Mutating a minibinder against a Rhodobacterales HMA domain

The target is an HMA domain-containing protein from Rhodobacterales.

Target sequence: MKTLMIFSVPKMTCGHCISAIEKGIKAKGPSAVIATDLDLYLVTVQSTLEQAAVRQTIVDAGYDASVA

Starting minibinder: MSELLEKAREEMRRVEDLLRELEERFESSPFPELRRKFRMLKSAFRFLRRPLEKVTSAEDAADVLHSAIELYNQLKAAEAALEAAEAAEEAANN

Predicted complex (target, then binder):
């Protein structure tokens, strides 16, 4: 069952950042659906992954992330 | 299967109605973090609405339903946070 997760990623400012985050999440959960909002600095994820694991993946990609 | 789809659509309508009900209160409030939280939840609603329009399976319908319920709960929590912030500001102004 996929759950909805929303993260605030204030330093996510460009398409390169988005690609790195998406690649990291997809590597752990290939069925994840990911959208980004560069006006609000959000990463929204629908996935079977744990919320903490998704947050850590964003952090591992180099971007501070907090649960929204 | 069509029952799950109907439940998902109903829950998304409940979320949309709650968003509309709360928008004026959040956007006119003096609390920028709460305005941002509301906008974040509205953005998540738009994200979730897109897959609902294309749902063709019971599994996808169940995923949307679960996410919409969670989003509704987060909206109710944000409403409670706004009420608490309003109460705290009232006390500080006295």
């Amino acid at each position: 069952m996929k759950t909805l997760m929303i993260f605030s990623v204030p330093k996510m400012t460009c398409g390169h950042c988005i690609s790195a985050i998406e690649k990291g999440i997809k590597a752990k959960g290939p069925s994840a659906v990911i959208a980004t909002d560069l006006d609000l600095y959000l990463v929204t994820v629908q996935s079977t992954l744990e919320q903490a694991a998704v947050r850590q993946t964003i952090v591992d990609a180099g971007y501070d992330a907090s649960v929204a | 299967m069509s029952e799950l789809l109907e439940k998902a659509r109903e829950e998304m309508r409940r979320v949309e109605d709650l968003l509309r009900e709360l928008e004026e209160r959040f956007e006119s409030s003096p609390f920028p973090e709460l305005r941002r939280k509301f906008r974040m939840l509205k953005s998540a609603f738009r994200f979730l609405r897109r897959p609902l329009e294309k749902v063709t399976s019971a599994e996808d319908a169940a995923d949307v339903l679960h996410s919409a319920i969670e989003l509704y709960n987060q909206l109710k929590a944000a409403e409670a946070a706004l009420e608490a912030a309003e109460a705290a500001e009232e006390a500080a102004n006295n």

All structures and binding effects here are predictions drawn from computer-built interfaces, not measurements.

Mutant 1 carries A88T, and the modelled interaction is essentially unchanged. Neither alanine nor threonine at this spot in the binder's third helix keeps contact with the target. The starting sequence remains the best design so far.

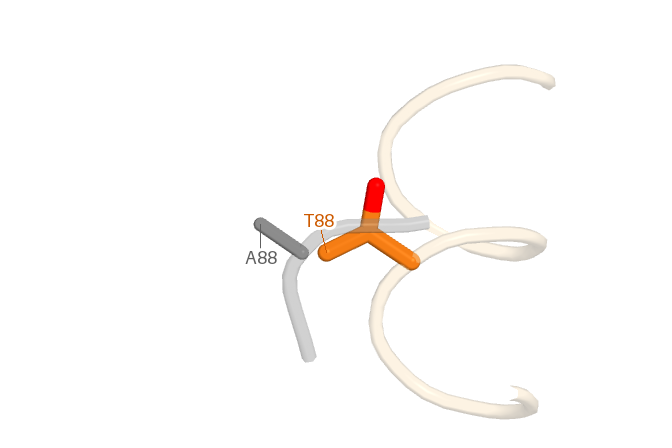
A88T, with no target residue near enough to draw; close-ups show old side chains in gray, new ones in orange and target residues in blue. Only one of the repeated predictions is pictured each time, with dashes for its possible hydrogen bonds; the discussion ignores those that don't recur across predictions.

Mutant 2 combines F47E and H66W. The modelled interaction gets much weaker, and both are dropped. Binder F47, in the second helix, lay across target L4, V33, A35, T44 and Q46, while binder H66 touched target M1. The mutant has no reliable placement on the target. Putting a charge on that largely nonpolar strand surface is a likely cause, though the tryptophan may contribute.

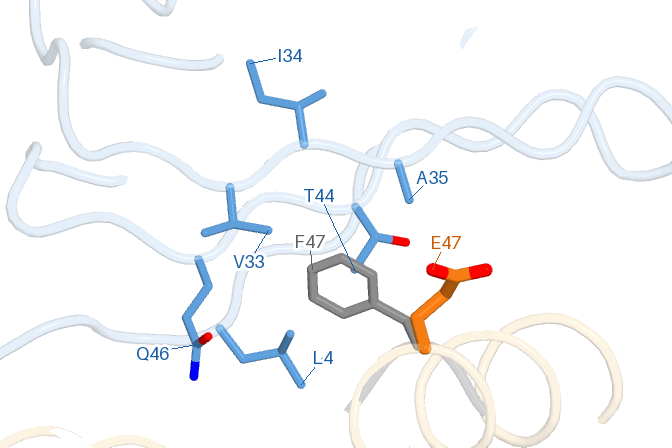
F47E laid onto the earlier pose, with target L4, V33, A35, T44 and Q46.

With S43R, A44W and H66I, mutant 3 has a far weaker modelled interaction and is discarded. Binder S43 hydrogen-bonded to target D37, and binder A44 sat against target I6. No trustworthy pose emerges, perhaps because arginine and tryptophan crowd places where small side chains fitted. The isoleucine's share is unknown.

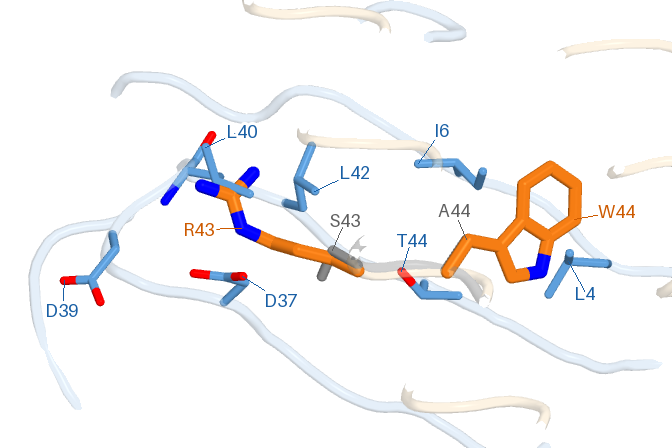
S43R and A44W overlaid on the earlier pose, near target I6, D37, L42 and T44.

Mutant 4 brings R39M, M40K and S67I, which together weaken the modelled interaction greatly and are not kept. Binder R39 rested on target L40, binder M40 on target L42 and A68, and binder S67 touched target L4 and hydrogen-bonded to Q46. The new pose is uncertain. Lysine would bring charge into a hydrophobic patch, and isoleucine cannot replace the serine's hydrogen bond.

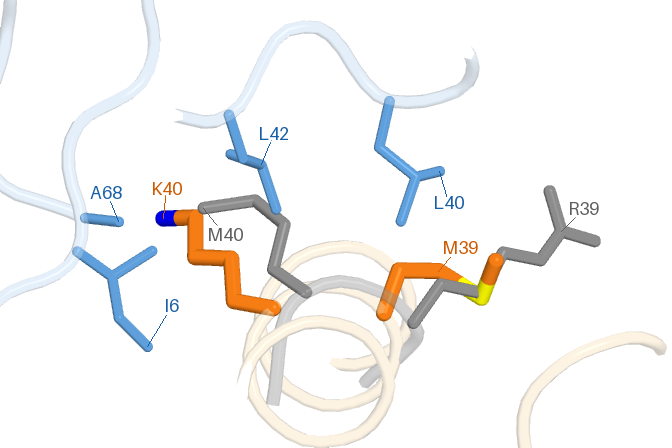
M40K and R39M beside target I6, L40, L42 and A68.

K37L and R39H make mutant 5. Its modelled interaction is weaker, so neither stays. Binder K37 donated a hydrogen bond to the backbone of target A68, which leucine's side chain cannot do, and histidine has less reach than arginine toward target L40. Either could matter, but the pose is too doubtful to tell.

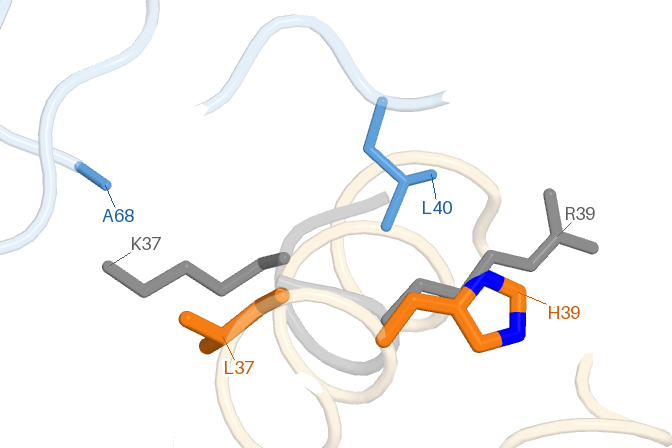
R39H and K37L with target L40 and A68.

Mutant 6 has R46G and L48I, and the modelled interaction holds about level. Binder R46 only grazed target D37, and glycine gives that up. Binder L48 brushed target Q46, whereas isoleucine leans on target L4. These look like minor trades at the interface's edge, and the starting design stays.

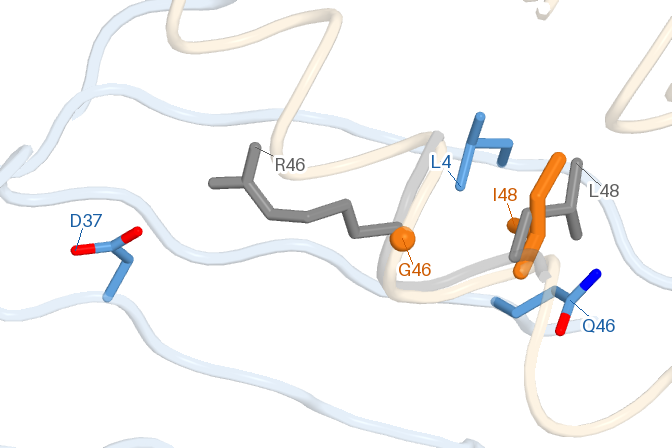
L48I and R46G near target L4, D37 and Q46.

In mutant 7, A44L, S67F and Q74I leave the modelled interaction weaker, and all are set aside. Binder Q74 had only slight contact with target A68. The other two mutations enlarge small residues facing target I6 and L4, and phenylalanine forfeits the hydrogen bond to target Q46. Crowding is plausible, although no dependable pose shows it.

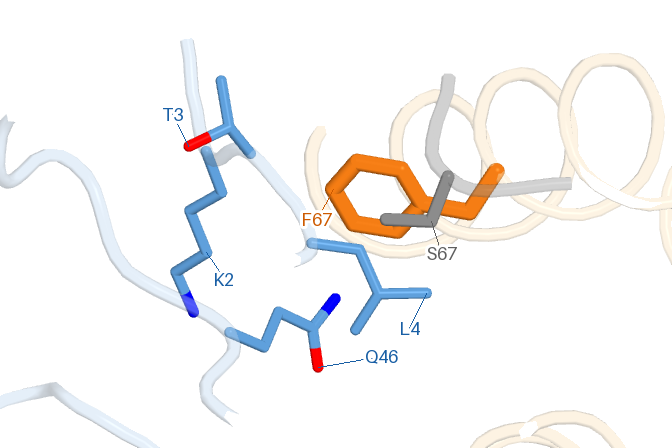
S67F beside target K2, T3, L4 and Q46.

Mutant 8 pairs R36I with S67L. Here the modelled interaction weakens, and the pair is dropped. Binder R36 hydrogen-bonded to target S8 and the backbone of target L40. Both mutations thus replace hydrogen-bonding side chains with hydrocarbon, which may be why the binder finds no clear placement.

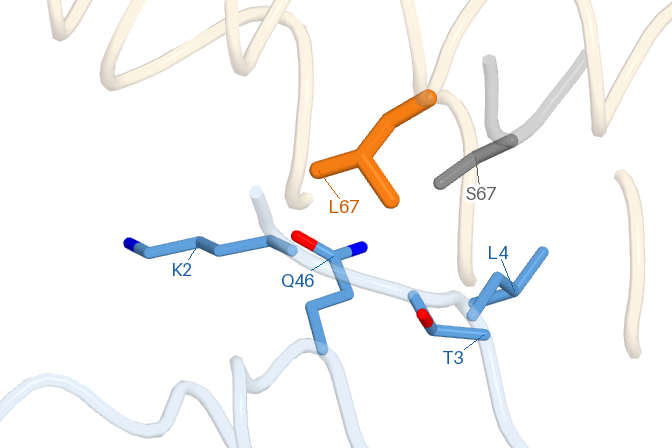
S67L with target K2, T3, L4 and Q46.

Mutant 9 carries E33Q, P51L and A81N. The modelled interaction gets much stronger, making this the best design so far. Binder positions 33 and 81 make no lasting target contact before or after. Neither did P51, but leucine there reaches target V33 and Q46, and binder L48 now meets target L4. Leucine probably extends the hydrophobic patch beside binder F47, and removing proline may steady the second helix, though no mutant tests P51L alone.

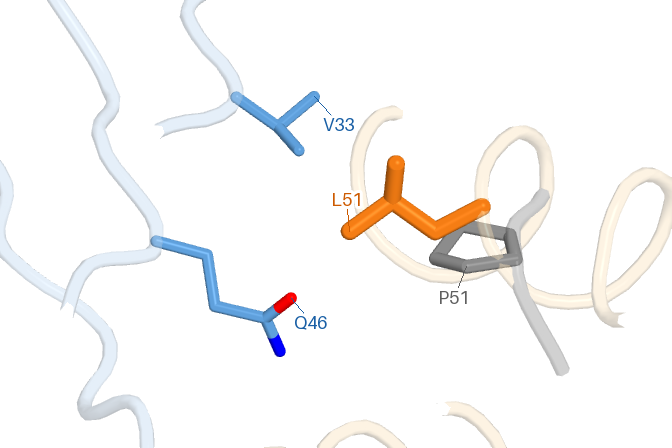
P51L next to target V33 and Q46.

Mutant 10 adds R50I and L51D to that design, and the modelled interaction falls off sharply. Binder R50 only skimmed target A35, while binder L51 covered target V33 and Q46. With no credible pose, the likelier explanation is that a short, charged aspartate suits the valine poorly. Mutant 9 stays.

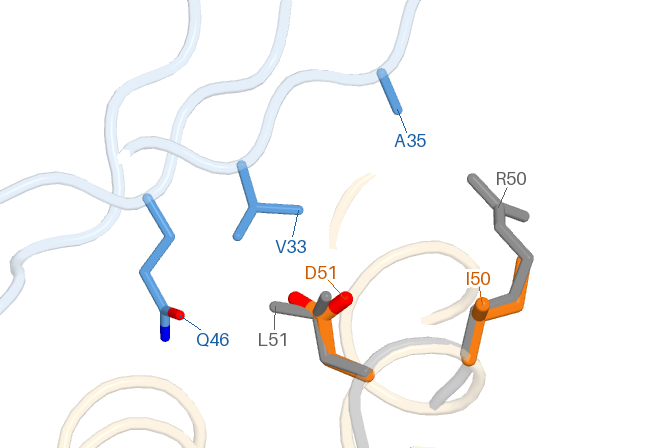
L51D and R50I laid onto the earlier pose, with target V33, A35 and Q46.

S43L, D63E and A92K give mutant 11 a much weaker modelled interaction, and none is kept. Binder A92 had no steady target contact, but leucine removes binder S43's hydrogen bond to target D37, and glutamate lengthens binder D63, which hydrogen-bonded to the backbone of target K2. The pose is unreliable, so the cause stays unresolved.

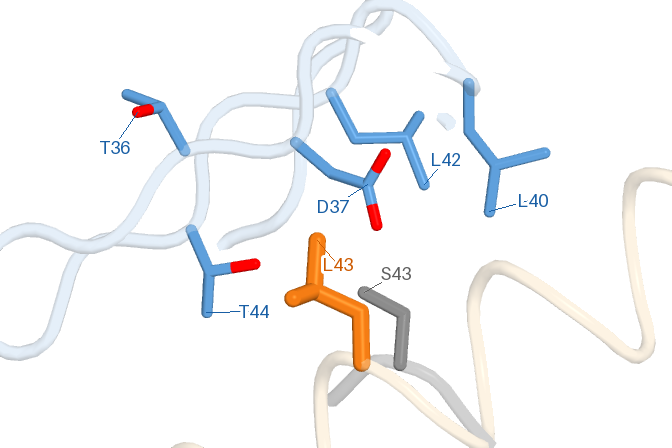
S43L among target T36, D37, L40, L42 and T44.

Mutant 12, with F47I and H66S, is far weaker in its modelled interaction and is discarded. It has no well-defined pose. Isoleucine is hydrophobic but probably cannot span the surface from target L4 to A35 as the flat ring does. Serine may also lose the histidine's contact with target M1.

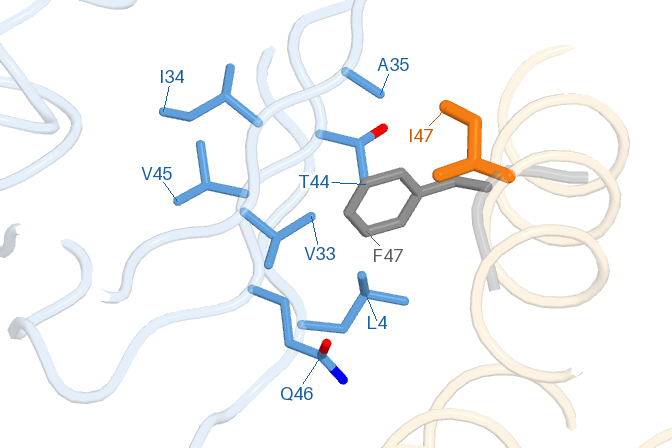
F47I over target L4, V33, A35, T44 and Q46.

Mutant 13 introduces A44R and L48Q. The modelled interaction becomes much weaker, so both are left behind. Binder A44 and L48 lay against target I6 and L4, and polar replacements presumably suit these hydrophobic partners badly, though the pose is uncertain. Every larger residue tried at binder position 44 has come in a weaker mutant, always alongside other mutations.

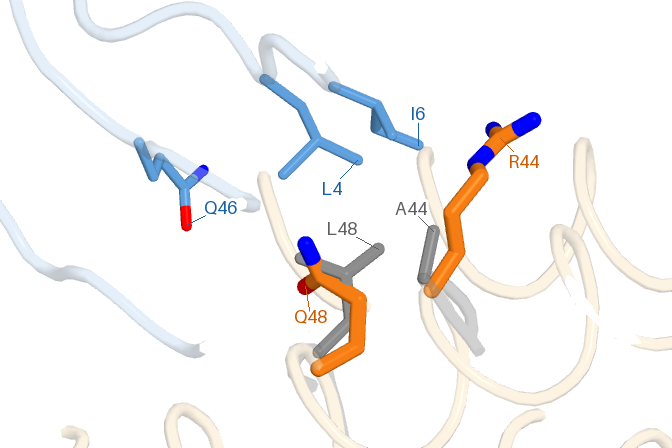
A44R and L48Q facing target L4, I6 and Q46.

For mutant 14, R49E and D63E, the modelled interaction comes out weaker, and mutant 9 stands. Binder position 49 stays off the target. Glutamate at 63 touches target M1 and K2 and keeps a backbone hydrogen bond with target Q46, but loses aspartate's bond to the backbone of target K2. Its extra length may spoil that geometry, although the charge reversal at 49 could also count.

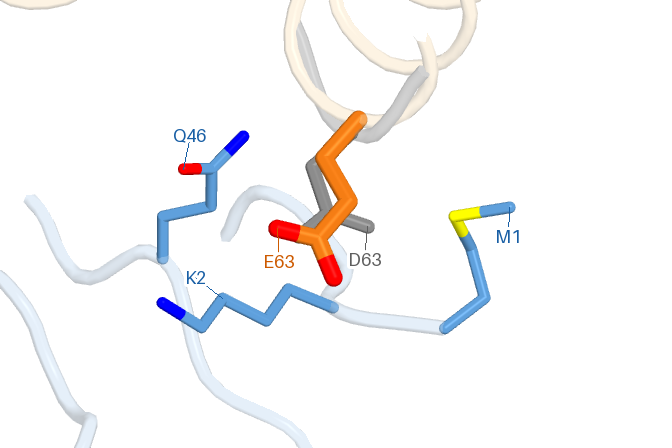
D63E with target M1, K2 and Q46.

Mutant 15 combines S57T and H66K. This strengthens the modelled interaction, and it becomes the best design so far. Binder position 57, in a loop, stays clear of the target, and lysine at 66 touches target M1 as histidine did. The differences lie elsewhere: binder D60 forms a salt bridge with target K2 and binder D63 reaches target M1, while binder L48 leaves target L4. A closer fit at the target's N-terminus may explain the gain, but neither mutation can be singled out.

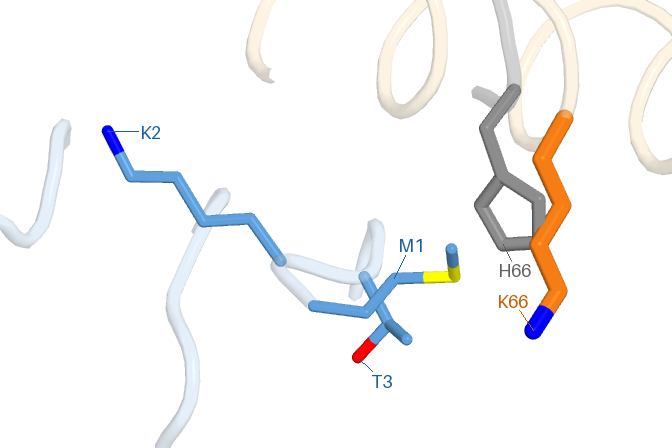
H66K beside target M1, K2 and T3.

Mutant 16 changes only L51Y, and the modelled interaction gets weaker. Tyrosine still covers target V33 and Q46 and adds a hydrogen bond to target K2, while binder L71 gains contact with target L4. These contacts do not explain the loss. Leucine is retained.

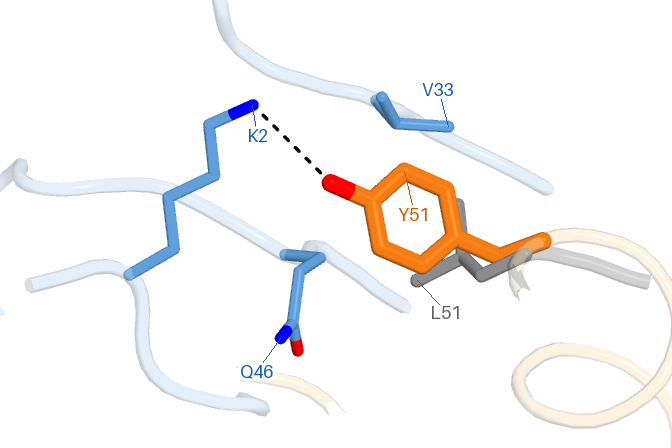
L51Y with target K2, V33 and Q46.

M40I alone defines mutant 17, whose stronger modelled interaction makes it the best design so far. Isoleucine keeps methionine's contacts with target L42 and A68 and adds target I6. Binder L48 returns to target L4, while binder A44 loses touch with target I6. The branched, less flexible side chain seems to fill this hydrophobic patch better.

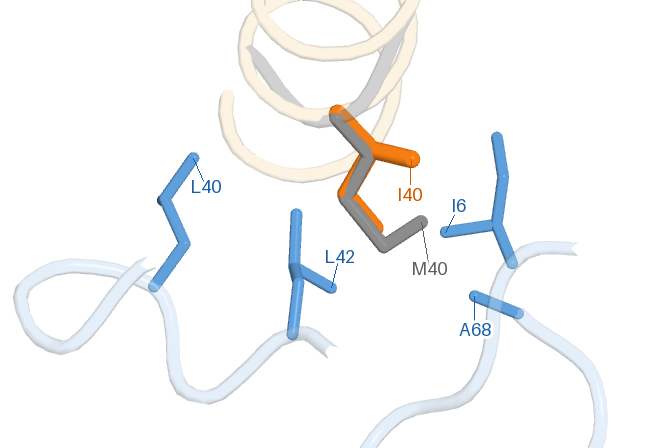
M40I against target I6, L40, L42 and A68.

Mutant 18 carries R39D, R46M and L51P. The modelled interaction is greatly weakened, and all are dropped. Aspartate still touches target L40 and methionine makes no lasting contact, but proline loses target V33 and only grazes Q46. Binder S67 gains target L4, yet binder S43's hydrogen bond to target D37 and binder D60's salt bridge to target K2 disappear. Restoring proline probably undoes the earlier gain, and a new acid near target D37 may add repulsion.

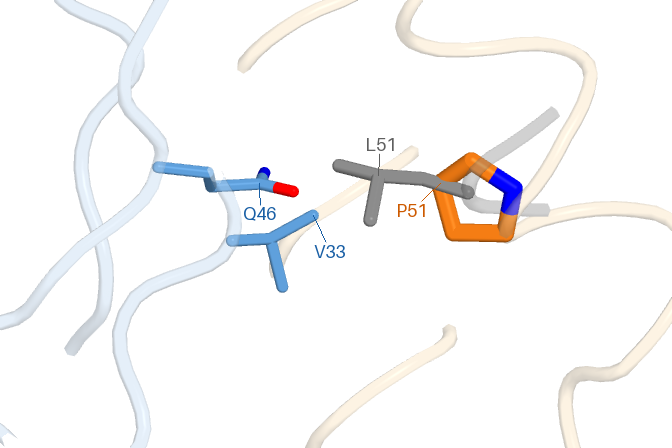
L51P near target V33 and Q46.

The best design overall is mutant 17, carrying E33Q, M40I, P51L, S57T, H66K and A81N. Its pose is confidently predicted, and its modelled interaction is much stronger than the starting design's.

Final sequence: MSELLEKAREEMRRVEDLLRELEERFESSPFPQLRRKFRILKSAFRFLRRLLEKVTTAEDAADVLKSAIELYNQLKAAEANLEAAEAAEEAANN

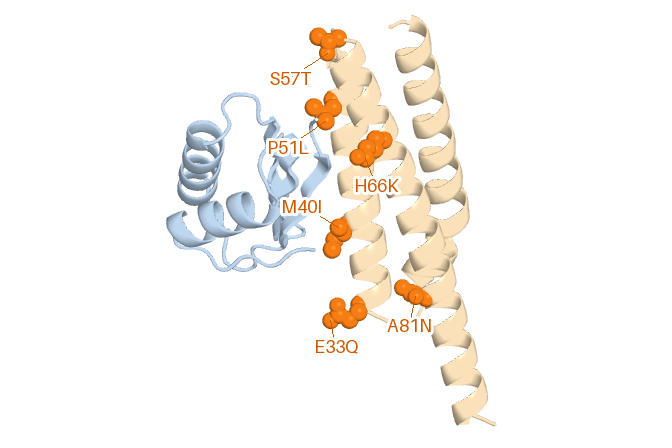
The final complex, with the target pale blue, the binder pale orange and side chains that differ from the start as orange spheres.

Against this target, the predictions favor a helix that lays well-fitted hydrophobic side chains across the strands. Binder F47 supplies a broad aromatic ring over target L4, V33, A35 and T44 through Q46. Binder I40 fits target I6, L42 and A68, binder L51 covers target V33 and Q46, and binder L48 meets target L4. The preferences for isoleucine over methionine at 40 and leucine over tyrosine at 51 rest on single mutations, and the others are inferred from combinations.

Around this core, the predictions favor polar side chains of the right reach. Binder R36 hydrogen-bonds to target S8 and the L40 backbone, binder K37 to the target A68 backbone, and binder S43 to target D37, while binder R39 rests on target L40. The binder's acidic D60 and D63 hold target K2 by its side chain and backbone, respectively. The predictions disfavor charge at binder positions 40, 47 and 51, proline at 51, bulk at 43, 44 and 67, and trading the rim's hydrogen bonds for hydrocarbon.